The starting design is a nanobody (VHH) set against dTTP/UTP pyrophosphatase from Silvanigrellales. All structures and effects on binding here are computed, so they are plausible estimates rather than measurements.

Target: MKSNNMTKIILASASPRRKQMLLASGIPFTVVVSNIDEVPKENEGGHDYVQRNAREKALAVNKQFKNGEFILSADTIVVTKEDKILEKPLNHDHAKSMLQMLSGNTHLVLSGYSIYQNNNEIITRVIETFVTFRNISNREIEAYIMTGEPFDKAGSYGIQGRAMGFIESVKGSYTNVMGLPLSHVLIDLEKFVGVETFSTLEDF

Starting nanobody: DVQLQESGGGLVQAGGSLRLSCAASGSIFDYGSSGWWRQAPGKEREFVARIILASITGLADSVKGRFTISIDSAENTLALQMNRLKPEDTAVYYCFAARGRDYWGQGTQVTVSS

The two are predicted to dock like this:
């Protein structure tokens, strides 16, 4: 088995949160920004959408590397139980509509992630987490929107921010809600890449 | 590894009913999500219905009021009751379950004649 300092893992994501989560795991890696068209196909459901995006991001980055590097990609969306994808809100009224829809309901956070090497897929998974909101008053929704926090977030909320008081329960991977199902990813990285997690914990 | 097997597909006249069933080779339906997707020729696979944590249901707008999803935990089966079928419901129907990883059935053909 190769040592961690000989294995090249590339995180194909610009997300600071994904970088932070993977850093906390004590795995050496570098970041390369992936650029793909993130547009759902007509009638494409959330599962197939995140799966396709994860694959496309990984392959696009992998094509830039010839030395057996392992590419880790991810994509994360919020979907309703009716499989409607919730985007970032366009404006105040859009954010209000989304939060009213989520209020008192269970929705899904889906992440697709892929591991590629030599332009070939090693693994792709779609991981779901169920998030249940308590009933949220219109006053609370308005107050939350006024913080500005919704406007760069799918589904108009962030789990670690001011919206944490809206969340009644989370079932499944909670890091998935932050953008990377870290437990699932680490199991697969150890299994398919052979890195040892937490091997550099004294550096954190 | 869990295997999913659909049954109950076939040919039916418009306005008729069919009941699809999906049997699992292992316990899968008590946690996570399960459901039915369908694919008509030349189209993307599309969502029909899901049941989350064996209790919370969601249905596509196109089938709301006509289709019902349910789990029989004792039989370890997932069912889709399809009423007032339309020609546009013609598709291959796939059973889906997720618990730690995704599982898909092989599909069953539903054909609705006008």

Both chains are numbered sequentially, with no antibody scheme. The nanobody's CDR2 lies across a target loop and the neighbouring strands: R50 forms a salt bridge with target D83, while I52, L53 and I56 cover a patch made of target K81, T106, L108, F130 and K171. In CDR1, S33 hydrogen-bonds to target E128. CDR3 runs past target H47, E128 and R125. The framework joins in, with R45 pairing with target D48 and F47 resting on target E82 and D83.

## Round 1: R50 and I56

Together, R50->H and I56->S in CDR2 are predicted to weaken binding greatly. R50 had paired with target D83 and hydrogen-bonded to the K81 backbone, and I56 had lain against target K81 and T106. The variant cannot be placed reliably. Histidine lacks arginine's reach and dependable charge, and serine offers little nonpolar surface, so either could be responsible.

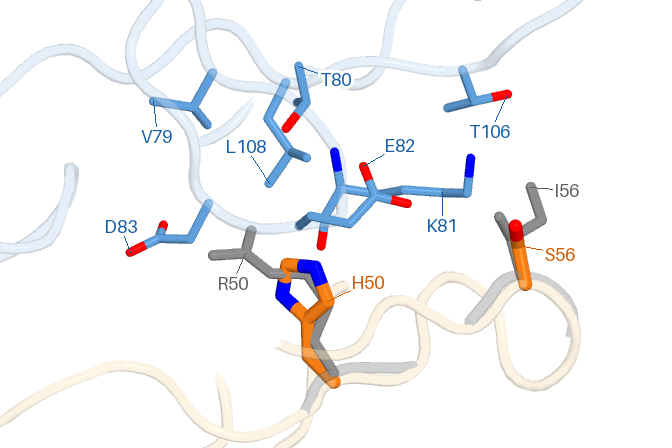
R50->H and I56->S laid onto the earlier pose near target K81, D83, T106 and L108, with old side chains gray, new ones orange and target residues blue. Here and below, any dashes link polar atoms that lie close in one sampled model; the text counts only contacts that most of the models share.

## Round 2: G100

With G100->S in CDR3, computed binding goes down sharply. The glycine had only grazed target I127 and H184, and the variant has no trustworthy pose. Such faint contacts do not explain so large a loss.

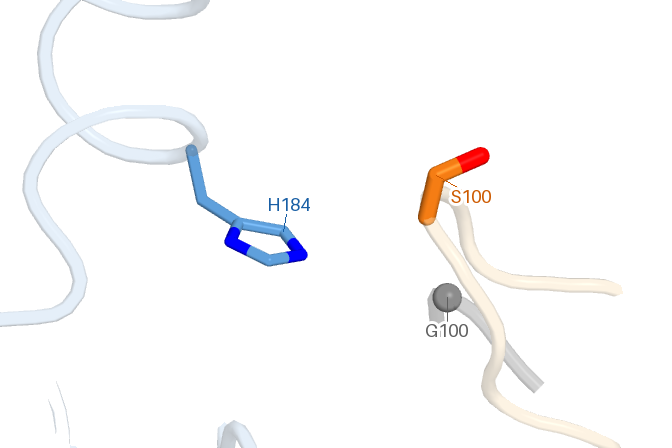
G100->S beside target H184.

## Round 3: R99

R99->D is predicted to bind better and becomes the incumbent, the best design so far. Neither residue holds a lasting contact with the target, and the nanobody's I52 slips off target K81. The charge reversal may act on CDR3's shape or through longer-range electrostatics, but the contacts give no answer.

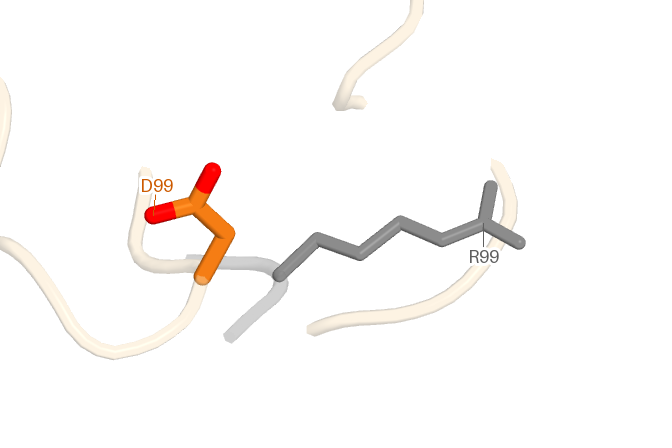
R99->D, with no target residue near enough to draw.

## Round 4: D102

D102->S is predicted to stabilize the complex and is kept. The aspartate had brushed target H47, Q51 and V126, and the serine still brushes H47 and V126. Elsewhere, I52 regains target K81 and A98 settles against target E128. A small neutral residue may be easier to accommodate near that glutamate than another carboxylate.

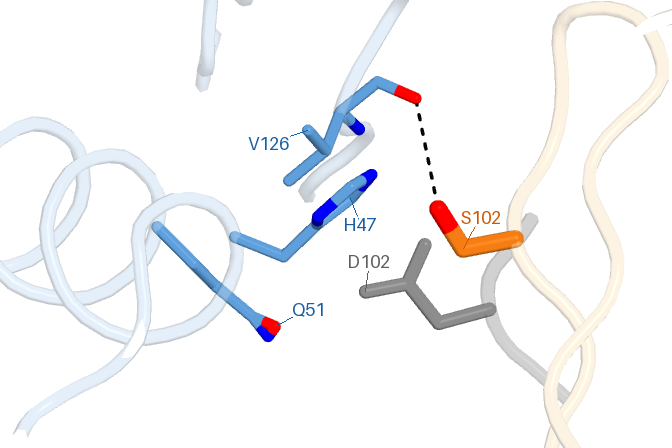
D102->S with target H47, Q51 and V126.

## Round 5: I56

I56->L leaves predicted binding about the same, so the incumbent stands. Leucine keeps target T106 but lets go of K81. Meanwhile the nanobody's I52 picks up target T106, its E44 meets target K41, and its S102 hydrogen-bonds to target H47. The two isomers seem to serve equally well.

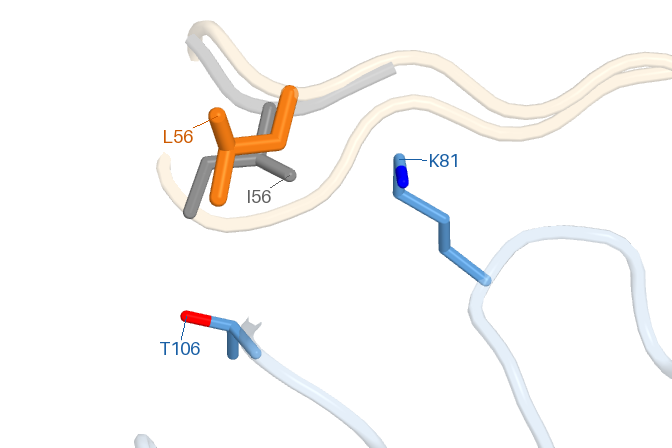
I56->L with target K81 and T106.

## Round 6: R101

Computed binding goes up with R101->I, which is carried forward. The arginine had made only glancing contact with target R125 and V126, whereas isoleucine lies against R125 and I127. This probably trades an awkward pairing of positive charges for nonpolar contact along the strand. In the framework, W37 gains target H47, and the nanobody's E44 gains target K41, though it also nears the like-charged target E44.

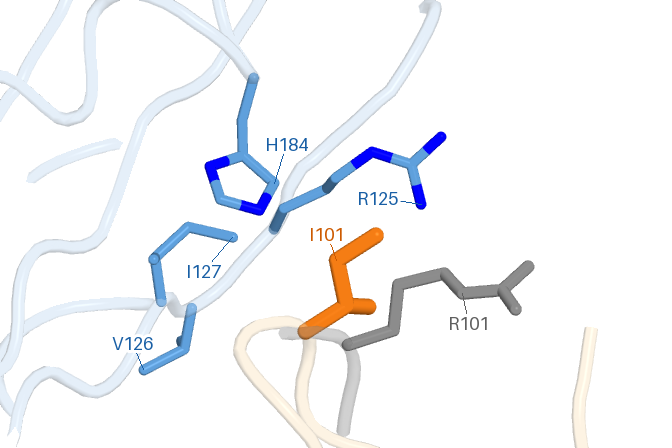
R101->I with target R125, V126, I127 and H184.

## Round 7: S33

S33->T in CDR1 is predicted to bind worse and is dropped. Threonine preserves the hydrogen bond to target E128 but loses serine's contact with F130. W37 also leaves target H47, and F96 leaves target E128. The added methyl may shift how the nanobody seats, so keeping the hydroxyl is apparently not enough.

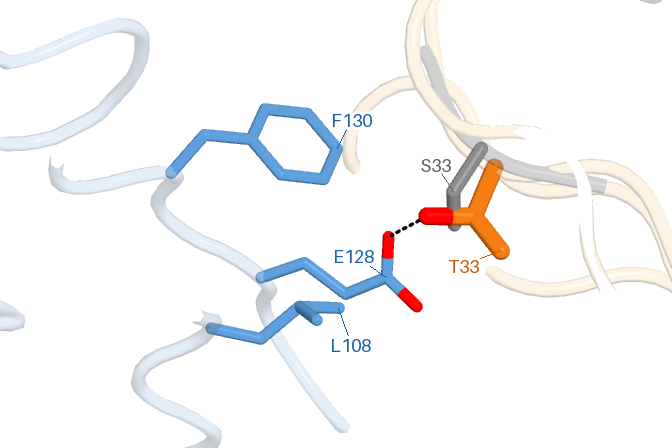
S33->T with target L108, E128 and F130.

## Round 8: L59

L59->F makes no real difference to computed binding and is not adopted. Both side chains merely skim target E82. At this edge of CDR2, the larger ring seems to find nothing more to cover.

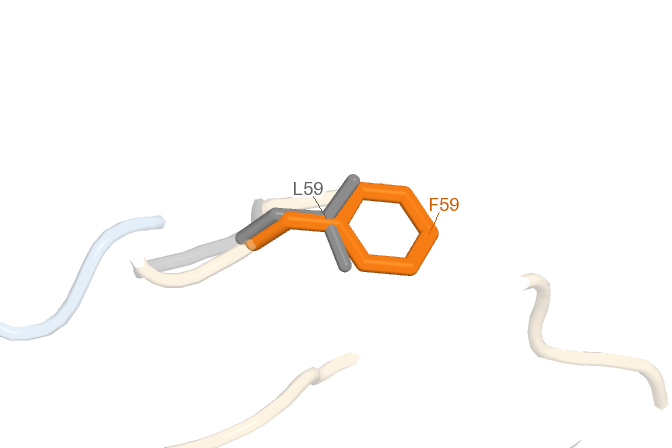
L59->F, with no target residue close enough to show.

## Round 9: S102

Predicted binding holds level with S102->T, and serine stays. In the incumbent, S102 now pairs backbone to backbone with target V126 and also hydrogen-bonds to that backbone through its hydroxyl. Threonine keeps the backbone pairing but swaps the hydroxyl's bond for packing against target H47, V126 and E128, apparently an even exchange.

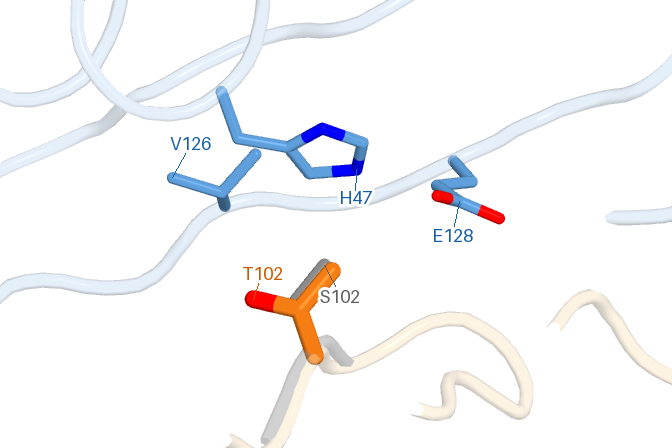
S102->T with target H47, V126 and E128.

## Round 10: S33 and L53

The pair S33->A and L53->F is predicted to destabilize the complex and is set aside. Alanine still touches target F130 but cannot hydrogen-bond to E128, while phenylalanine covers F130 and K171 as leucine did. I52 loses target K81 and L108, and W37 loses target H47. The missing hydroxyl is a plausible cause, but the bulkier ring could also displace CDR2.

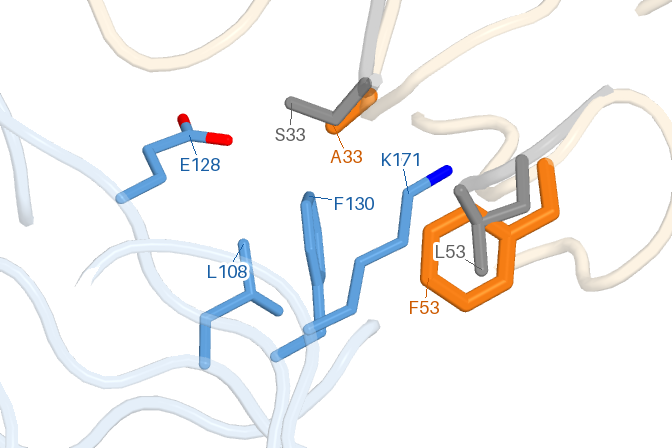
S33->A and L53->F with target L108, E128, F130 and K171.

## Round 11: Y31 and S34

Y31->K and S34->V in CDR1 are together predicted to strengthen binding, and both enter the incumbent. Position 31 hydrogen-bonds to target K171 through its backbone with either side chain, and position 34 has no persistent target contact before or after. Elsewhere, W37 gains packing and a hydrogen bond with target D83, while R50 loses a bond to the target T80 backbone and I52 leaves target K81. The benefit looks indirect and cannot be assigned to either mutation.

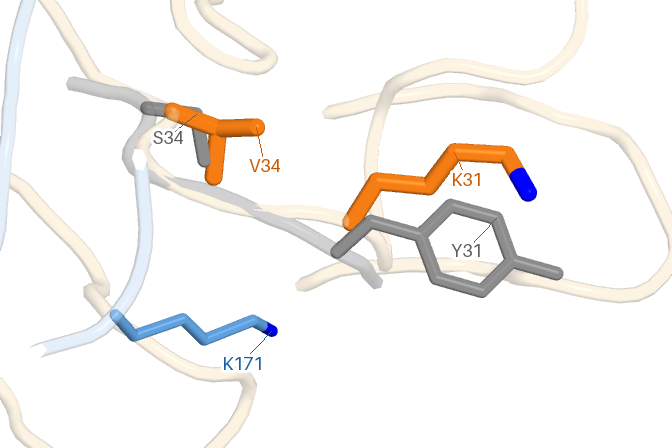
Y31->K and S34->V with target K171.

## Round 12: G32 and G58

With G32->F and G58->D, computed binding goes down, and neither is kept. Both glycines had barely reached the target. Phenylalanine now lies on target F130 and K171, and aspartate presses against the like-charged target E82. R50 gains a salt bridge to target E128, among other new contacts, but the framework loses contacts with target G45, H47 and D83. Charge repulsion or lost glycine flexibility could outweigh the added packing.

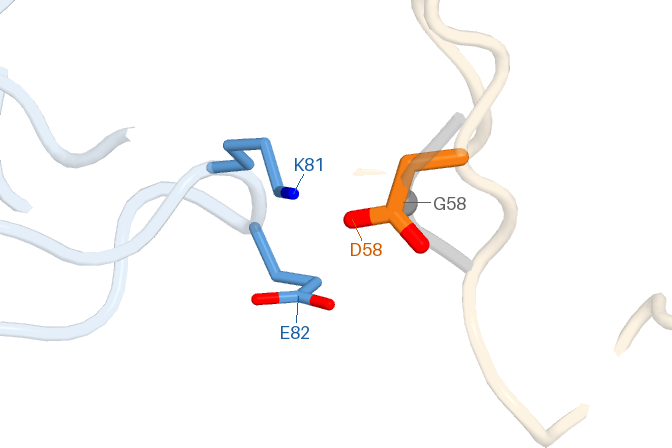
G58->D with target K81 and E82.

## Round 13: G100

G100->Q is predicted to bind about as well as the incumbent, which stays. The glycine by now pairs with the backbone of target E128. Glutamine preserves that bond, reaches target G172 and H184, and hydrogen-bonds to the S173 backbone, all for no net gain. There is evidently room for a side chain in this background, so the earlier serine result is no general demand for glycine.

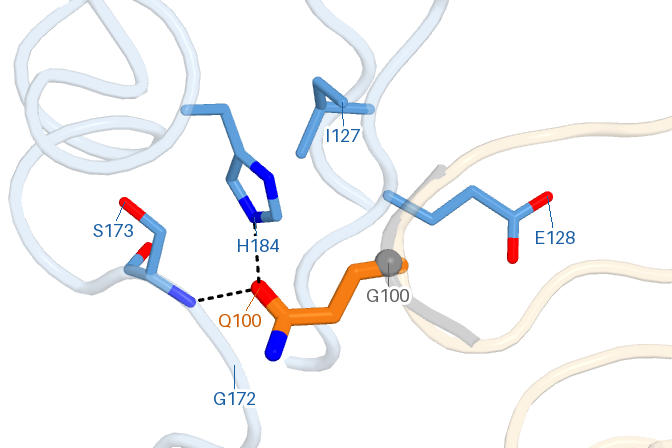
G100->Q with target I127, E128, G172, S173 and H184.

## Round 14: S102

S102->W is predicted to weaken binding and is discarded. Tryptophan spreads over target H47, L110 and V126 and hydrogen-bonds to E128, but gives up serine's bonds to the V126 backbone. Despite some gains elsewhere, S33 loses target F130, F96 loses target H47, and W37 loses its bond to target D83. Since threonine was tolerated, the likely problem is bulk that prevents backbone pairing.

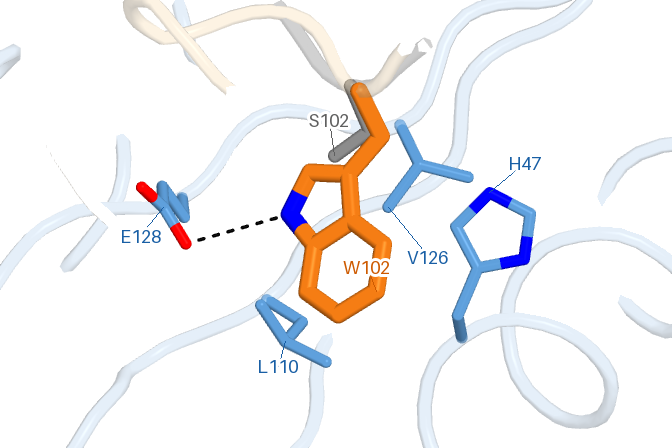
S102->W with target H47, L110, V126 and E128.

## Round 15: G32 and I52

The combination of G32->A and I52->V is predicted to bind far worse, leaving the incumbent in place. Alanine loses glycine's light touch on target F130, and valine keeps F130 but trades target T106 for L108. D61 gains a salt bridge to target K84, yet W37 loses target H47 and its bond to D83, and I101 leaves target I127. Such small substitutions may have shifted the whole pose, though their roles cannot be separated.

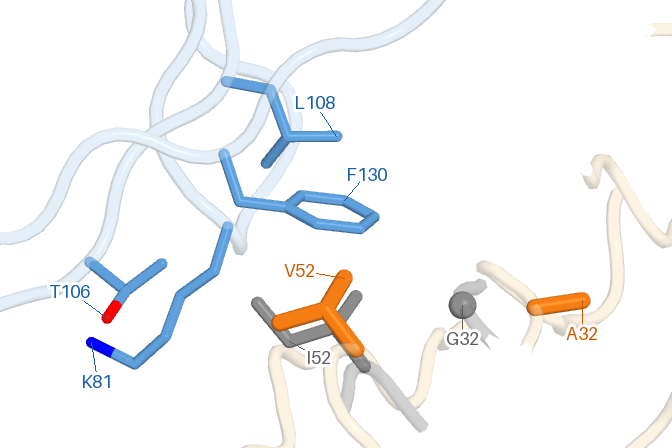
G32->A and I52->V with target K81, T106, L108 and F130.

## Round 16: G100

Computed binding is essentially unchanged by G100->R, and glycine is retained. Arginine gives up the backbone pairing with target E128 and approaches the positive R125, but gains packing and a backbone hydrogen bond with H184. R45, E46 and R50 add target contacts, while W37 loses target D83 and A98 loses target E128. The gains and losses appear to cancel.

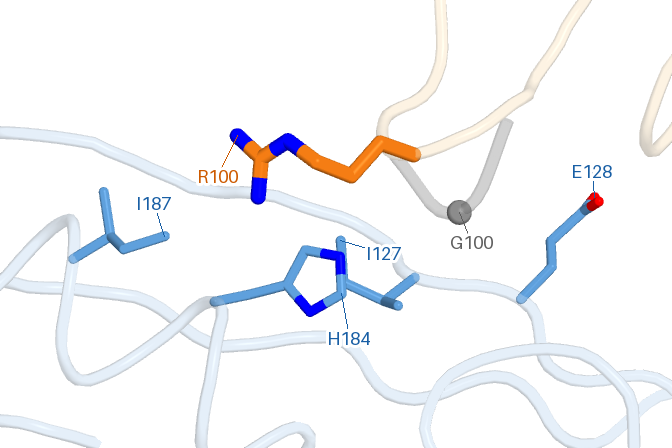
G100->R with target I127, E128, H184 and I187.

## What this target wants

The best design is the round 11 incumbent, carrying Y31->K, S34->V, R99->D, R101->I and D102->S. It is predicted to bind far better than the start, with a confidently modelled interface.

Final nanobody: DVQLQESGGGLVQAGGSLRLSCAASGSIFDKGSVGWWRQAPGKEREFVARIILASITGLADSVKGRFTISIDSAENTLALQMNRLKPEDTAVYYCFAADGISYWGQGTQVTVSS

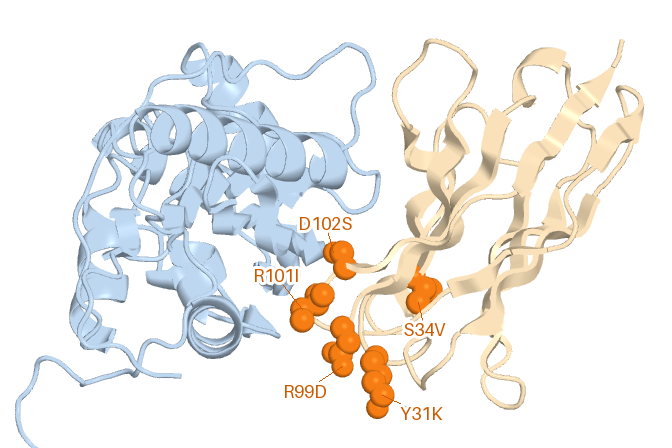
The final complex, with the target pale blue, the nanobody pale orange and side chains that differ from the start as orange spheres.

The predictions favor a CDR3 that lies close along the target strand from R125 to E128, with backbone pairing at nanobody positions 100 and 102. Position 101 does better with nonpolar isoleucine than with arginine, and 102 suits a small hydroxyl residue rather than aspartate or tryptophan. Glycine, glutamine and arginine are comparable at 100 in the later background. D99 and the K31/V34 pair are favored without any steady side-chain contact.

In CDR1 and CDR2, the predictions favor S33 against target E128 and F130, R50 against target D83, and aliphatic residues at 52, 53 and 56 over the patch around target K81, T106 and F130. The evidence for R50, I52 and L53 comes only from paired mutations, as does the case for glycine at 32 and 58. The framework carries the other side of the modelled interface, with W37 on target H47 and D83, R45 on target D48, and F47 on target E82 and D83, though none was mutated.

The changes to avoid, on these predictions, are threonine at 33, great bulk at 102 and, more tentatively, serine at 100 or an acid facing target E82. Extra contacts alone do not raise computed binding, and several weaker variants loosen the nanobody's hold on target H47 and D83.